The target is the hydrogenase maturation factor HypA from a Calditrichota bacterium.

Target sequence: MHELSICQSIFQSLEENFPETELRHLSEIHLQIGVLSGVEPGYLQNAFELVIAGTQYENVSLTIETRNIIVECHHCGHRFTVEQLRFICPDCGQASSNVVEGNELKVSQIVIEEPDEVSHEKINK

Starting antibody Fv, each chain numbered sequentially: VH: QVQLQQWGAGLLKPSETLSLTCAVYGGSFSVLNLSWIRQPPGKGLEWIGEINFLGYTNYNPSLKSRVTISVDTSKNQFSLKLSSVTAADTAVYYCARGAVGFGGALEYNWGQGTLVTVSS VL: DVVMTQSPLSLPVTPGEPASISCRSSQSVLRKSGNNLLDWYLQKPGQSPQLLIYLASNRASGVPDRFSGSGSGTDFTLKISRVEAEDVGVYYCMQSLQYPRTFGQGTKVEIK

In silico complex, binder last:
Amino acid sequence: MHELSICQSIFQSLEENFPETELRHLSEIHLQIGVLSGVEPGYLQNAFELVIAGTQYENVSLTIETRNIIVECHHCGHRFTVEQLRFICPDCGQASSNVVEGNELKVSQIVIEEPDEVSHEKINK
Amino acid sequence: QVQLQQWGAGLLKPSETLSLTCAVYGGSFSVLNLSWIRQPPGKGLEWIGEINFLGYTNYNPSLKSRVTISVDTSKNQFSLKLSSVTAADTAVYYCARGAVGFGGALEYNWGQGTLVTVSS
Amino acid sequence: DVVMTQSPLSLPVTPGEPASISCRSSQSVLRKSGNNLLDWYLQKPGQSPQLLIYLASNRASGVPDRFSGSGSGTDFTLKISRVEAEDVGVYYCMQSLQYPRTFGQGTKVEIK
């Protein structure tokens, strides 16, 4: 049920931060998911498709960017990408588990489109 | 296994209000949707409405002025009210629960059904 | 409303033979992602409906692999590769792209 809760959190946050008049034109959500987050992108995409069906968000697409594990060595301060779960600093050879990137789960961007046929007919309010 | 149990009065007079309750057992109440569907005798299925994953209610426009769906999260129950019934509202009424299972798979469970007869 | 039209409405079958049910929608149910928001249900005699297929082609948990769904946009098919006696009942397609969610008229499958 992680995927459903993530979808709920995304849309609740959007509705708290944007007026309904803008969100009705929402077209894209871009999400960053770190490999350590425990979230499978394919499963999240499937859940997203199910939750928006028939709602005002039925035409919104989800784009997922996977983020690598970045460690900052607490011995020498070098930042390196962890591959194959090897937490060994390439500069000093010491093990370090000071993860600075790779457990993200955040909305990085949204796209809100203007309708092509919105005339500039008067807004009399 | 998720089970839905539903209850309510099965015999109504014209102009009364239909009231049904559905309880969800064995699964979370935080779900994709909680729905009501009806089936007139010998006929097909008609979607009445639902509460979606954000808590918004949506109703079939054909019934919108007469229908209310509500939830009691403390009891894991949701309900249907349909006002001003007529003989045309005679049907088996089903509650249903949609959820997202392992791997993003759709799970969809139905209650046992309640026949509601509106006398002439 | 999206109108869902099934054919045939009645389908007598011999056990062991294949069966095929068509469902057509008045509007496309295809999303930009490539998913078709079309589900199939079976209502066995005296029972509540049960989900068979979701997103046009995915079998629900516990559904035998003799059931398959296909199609895209407005034209969809449910196939049973070898009908068994337990497969009798009324089959419904349903679109879930738009409110109100709408069902086809149903196809009654029975042993002849």

All structures and outcomes here were computed, and no affinity was measured.

The first variant, light-chain Y99R, replaced a tyrosine that rested against the target's Gly54. Predicted affinity decreased sharply. The complex could not be modelled reliably, but a flexible, charged arginine may have been a poor substitute for a flat ring beside glycine.

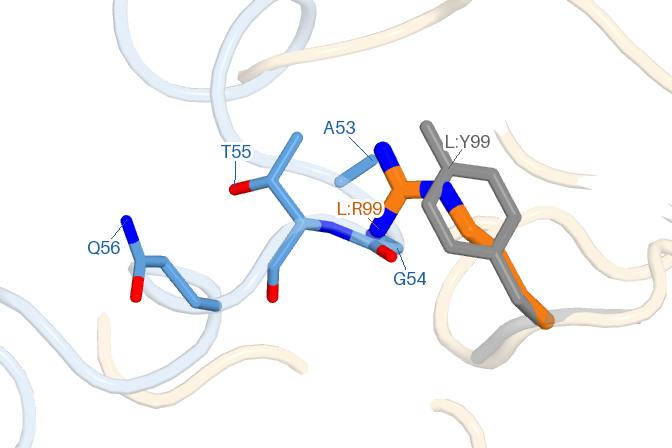
Light-chain Y99R overlaid on the earlier pose near target Ala53 to Gln56, with the old side chain gray, the new one orange and target residues blue. The close-ups each come from a single predicted structure, whose polar contacts are dashed; the text counts only contacts that most of the models share.

Heavy-chain L32Q changed a leucine that packed against target Leu50 and Val51. The result was a large predicted loss. Glutamine's placement was uncertain, though its polar amide would plausibly be unwelcome on these two hydrophobic helix residues.

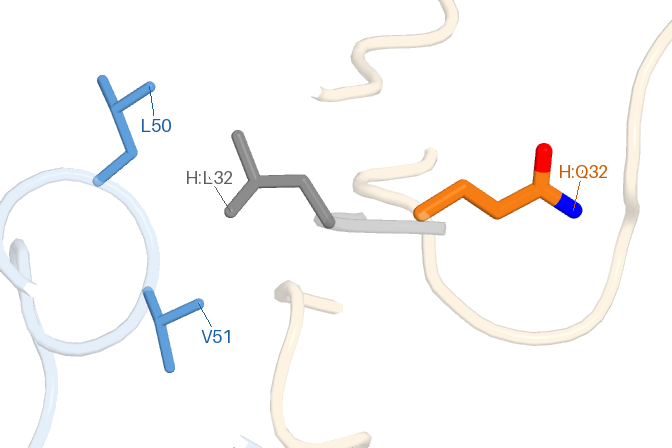
Heavy-chain L32Q beside target Leu50 and Val51.

Heavy-chain Y56R/A99I altered a tyrosine that lay against target Glu15 and hydrogen-bonded to it, along with an alanine that had no steady target contact. The modelled interaction got much weaker. No dependable structure emerged, so although arginine could in principle pair with glutamate, neither mutation could be judged separately.

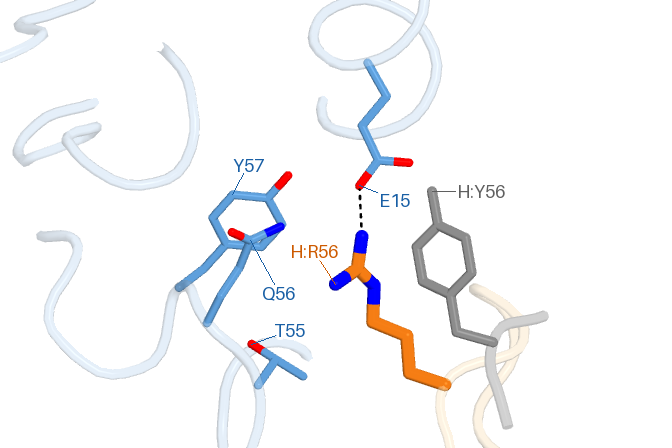
Heavy-chain Y56R with target Glu15, Thr55, Gln56 and Tyr57.

In light-chain S96N, the original serine formed a backbone-to-backbone hydrogen bond with target Gly54. Predicted affinity increased, and this became the best design so far. Asn96 only grazed target Ala53 and Gly54, so the contacts did not explain the gain.

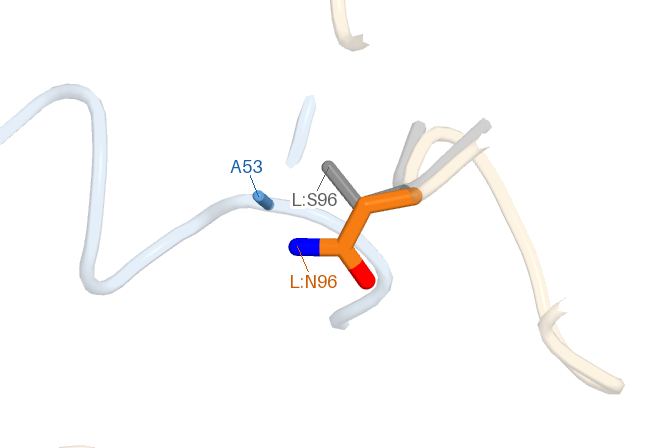
Light-chain S96N next to target Ala53.

The next variant combined heavy-chain G103F with light-chain R31H. The glycine brushed target Tyr43 and Asn46, while the arginine lay across target Glu49, Ile52 and Glu58, engaging Glu49 through a salt bridge and a hydrogen bond to its backbone. A large predicted loss followed. Without a trustworthy pose, crowding by phenylalanine and histidine's shorter reach remained only possible causes.

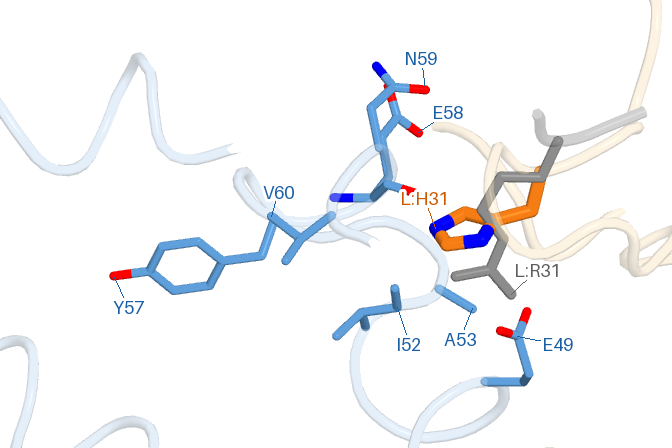
Light-chain R31H overlaid on the earlier pose, near target Glu49, Ile52, Glu58 and Val60.

Heavy-chain Y56H and light-chain S33N together replaced two hydrogen-bonding residues, the tyrosine at target Glu15 and the serine at target Glu49. The modelled interaction got stronger, and both mutations joined S96N in the best design so far. Both bonds survived, and Asn33 also packed against Glu49. Elsewhere, heavy-chain Phe53 gained contact with target Cys7, and light-chain Asn96 made the backbone bond to target Gly54. Compact polar groups seemed to suit these glutamates, though either mutation could have driven the gain.

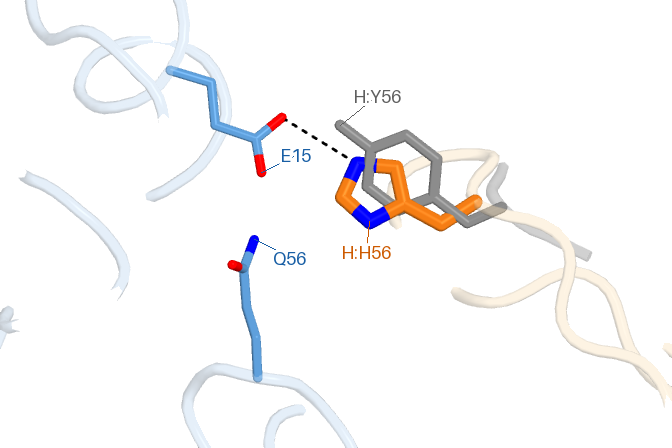
Heavy-chain Y56H with target Glu15 and Gln56.

Heavy-chain L32F/G103V changed the leucine on target Leu50 and Val51 and the glycine, whose backbone now hydrogen-bonded to target Asn46. Predicted affinity fell steeply. Phe32 kept Val51 but traded Leu50 for target Leu4, and Val103 merely skimmed target Tyr43, without the Asn46 bond. Light-chain Asn96 also lost its backbone bond. Added bulk at either position may have disturbed a close fit against the helix.

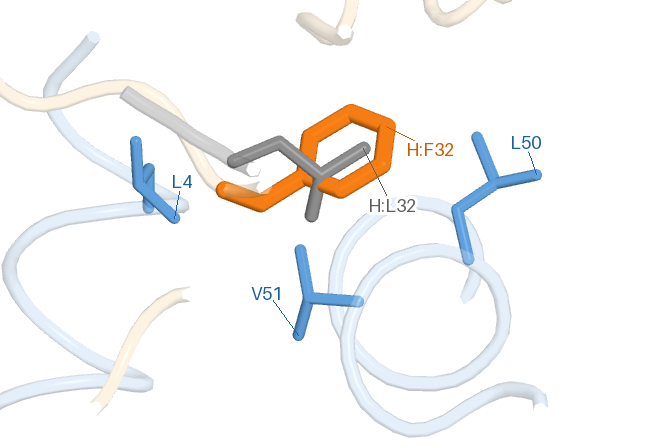
Heavy-chain L32F among target Leu4, Leu50 and Val51.

In heavy-chain F53M/G104I, the phenylalanine had packed against target Leu4, Cys7, Gln8, Phe11 and Val51, with its backbone bonded to Gln8. The glycine had lightly touched target Tyr43, Asn46, Ala47 and Leu50. Predicted affinity was essentially unchanged, and the pair was not kept. The binder shifted: Met53 retained the Gln8 bond but packed on Leu50, while Ile104 found no steady partner. Heavy-chain Leu32 and Val100 lost packing as heavy-chain Leu54 gained target Val51 and Tyr57, so new contacts may have offset lost ones.

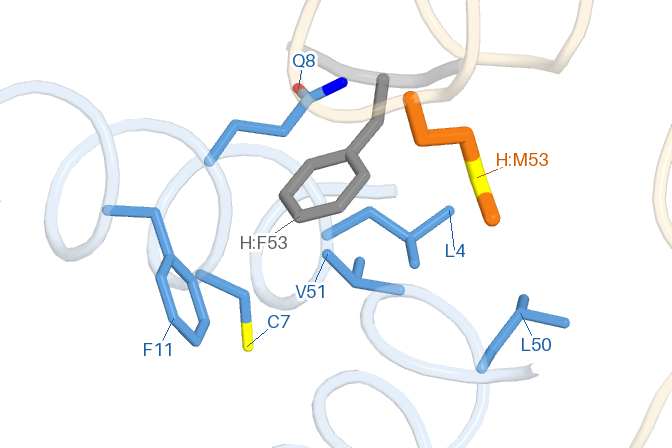
Heavy-chain F53M with target Leu4, Cys7, Gln8, Phe11, Leu50 and Val51.

Light-chain R31N/L97I replaced the arginine, which salt-bridged target Glu49, lay against target Glu58 and bonded to the backbone of Glu58 and Val60. It also changed a leucine whose backbone bonded to that of target Gly54. This gave a predicted gain and the new best design so far. Asn31 kept only the Glu58 backbone bond, and Ile97 packed against Glu58. Their light-chain neighbours added hydrogen bonds to the target: Lys32 to Asn59, Asn33 to the Val60 backbone and Asn35 to Glu49. This wider network probably outweighed the lost salt bridge, though neither mutation was tested alone.

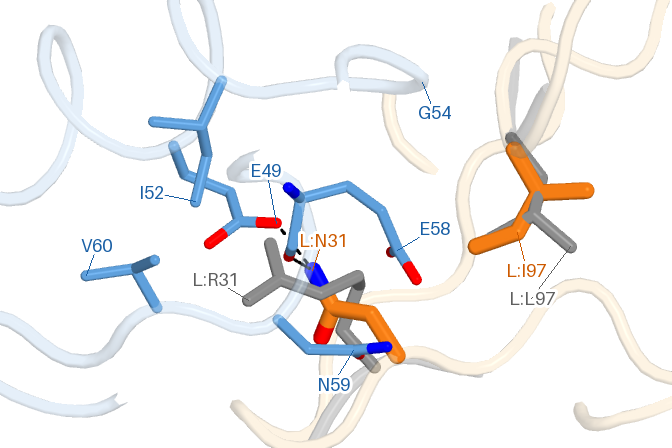
Light-chain R31N/L97I with target Glu49, Ile52, Gly54, Glu58, Asn59 and Val60.

Heavy-chain A105Y came with light-chain R101V. The alanine hardly reached target Leu50, whereas the arginine lay on target Gly54 and hydrogen-bonded to the backbone of Ala53 and Gly54. The modelled interaction weakened greatly. Tyr105 remained marginal, Val101 had no steady contact, and light-chain Asn33 lost its bond to target Glu49. Valine lacks arginine's reach and side-chain hydrogen-bond donors, which likely contributed.

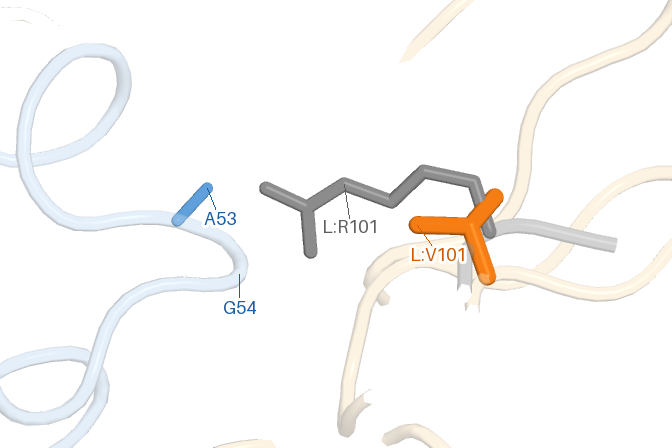
Light-chain R101V beside target Ala53 and Gly54.

Heavy-chain L32P and light-chain Y99F altered the leucine on target Leu50 and Val51 and a tyrosine that now only grazed target Gly54 and Thr55. The predicted loss was large. Pro32 made no steady contact, Phe99 stayed peripheral, and light-chain Asn33, Asn96 and Arg101 each lost a hydrogen bond. Proline may have both removed packing and distorted its loop, although the missing tyrosine hydroxyl could also have mattered.

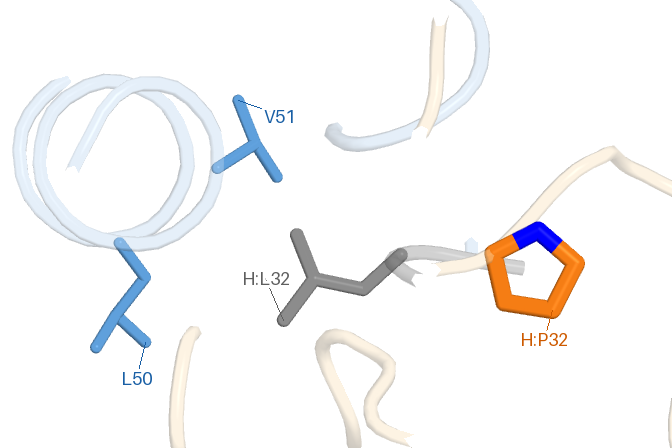
Heavy-chain L32P near target Leu50 and Val51.

Another variant paired heavy-chain F53I with light-chain N31S. The phenylalanine contacted target Leu4, Gln8, Phe11 and Val51, and the asparagine bonded to the backbone of target Glu58. Predicted affinity decreased markedly. Ile53 kept the other contacts but lost Phe11, while Ser31 no longer made the Glu58 bond. Heavy-chain Val100, Phe102 and Gly103 also lost their contacts with target Ala47, Tyr43 and Asn46, respectively. Both replacements may have been too short.

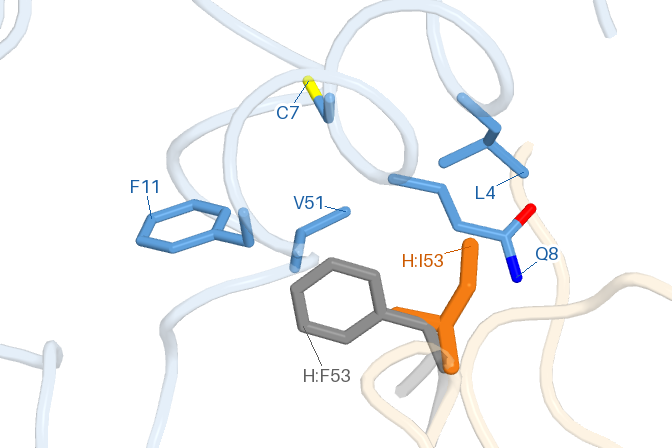
Heavy-chain F53I with target Leu4, Cys7, Gln8, Phe11 and Val51.

Heavy-chain F53H and light-chain R101T changed that same phenylalanine and the arginine holding the backbone of target Ala53 and Gly54. The modelled interaction became far weaker. His53 still touched target Gln8 and Val51 and bonded to the Val51 backbone, but lost Leu4, Phe11 and the Gln8 bond. Thr101 had no steady contact. A polar ring may have suited the hydrophobic patch poorly, and threonine, like valine, apparently could not reach the target.

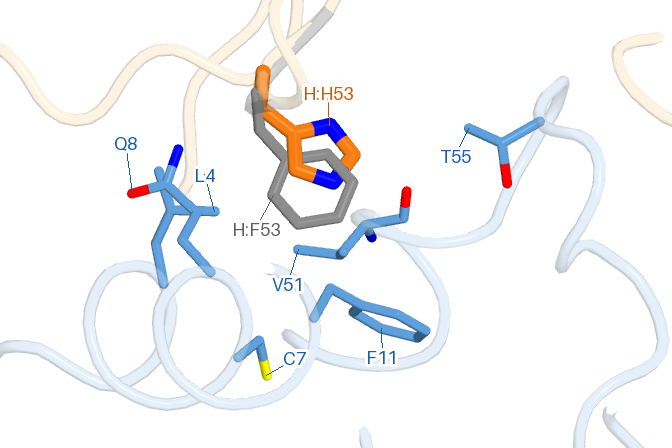
Heavy-chain F53H with target Leu4, Gln8, Phe11, Val51 and Thr55.

Heavy-chain G103V was then combined with light-chain K32Y. The glycine's backbone bonded to target Asn46, and the lysine's to target Asn59, against which it also packed. The outcome was a steep predicted loss. No reliable pose was obtained. Every variant replacing Gly103 had fared badly, suggesting little room there, but each carried a second mutation.

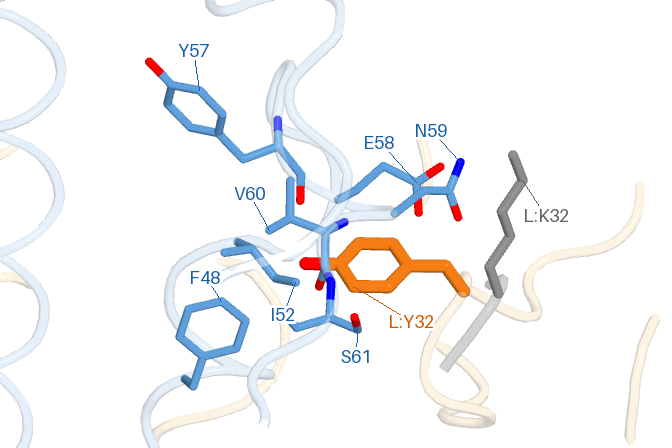
Light-chain K32Y overlaid on the earlier pose, near target Phe48, Ile52 and Tyr57 to Ser61.

The best design overall carried heavy-chain Y56H and light-chain R31N/S33N/S96N/L97I. Its predicted affinity was far above that of the start, and its modelled interface was moderately confident.

Final sequence: VH: QVQLQQWGAGLLKPSETLSLTCAVYGGSFSVLNLSWIRQPPGKGLEWIGEINFLGHTNYNPSLKSRVTISVDTSKNQFSLKLSSVTAADTAVYYCARGAVGFGGALEYNWGQGTLVTVSS VL: DVVMTQSPLSLPVTPGEPASISCRSSQSVLNKNGNNLLDWYLQKPGQSPQLLIYLASNRASGVPDRFSGSGSGTDFTLKISRVEAEDVGVYYCMQNIQYPRTFGQGTKVEIK

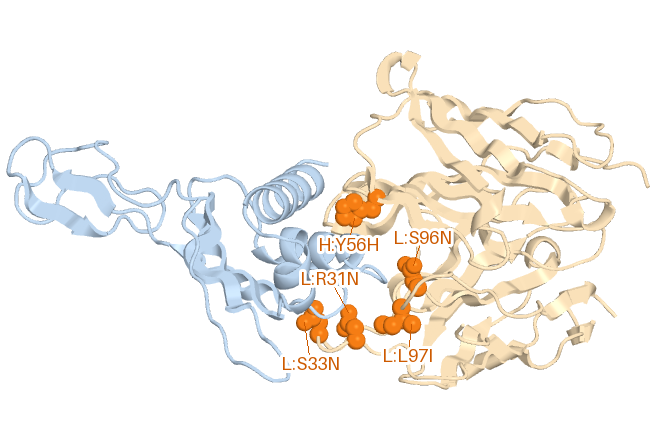
The final complex, with the target pale blue, the binder pale orange and the mutated side chains as orange spheres.

On this target, the predictions favored hydrophobic packing on the helices and hydrogen bonds along the adjoining loop. In the heavy chain, that meant leucine at 32 against target Leu50 and Val51, and phenylalanine at 53 against target Leu4, Gln8, Phe11 and Val51, although methionine was tolerated in a shifted pose. Heavy-chain Leu54, Val100, Phe102 and Leu106 extended this packing but were never varied. Histidine at heavy-chain 56 served target Glu15, and glycine at 103 bonded to target Asn46.

In the light chain, the predictions favored asparagines at 31 and 33, which with Lys32 and Asn35 engaged target Glu49 and Glu58 to Val60. They also favored Asn96 and the long Arg101 at the backbone of target Ala53 and Gly54, and Ile97 against target Glu58. Large predicted losses accompanied replacing heavy-chain Leu32, enlarging heavy-chain Gly103, shortening light-chain Arg101 or changing light-chain Tyr99. These are the changes to avoid, though only L32Q and Y99R were tested alone.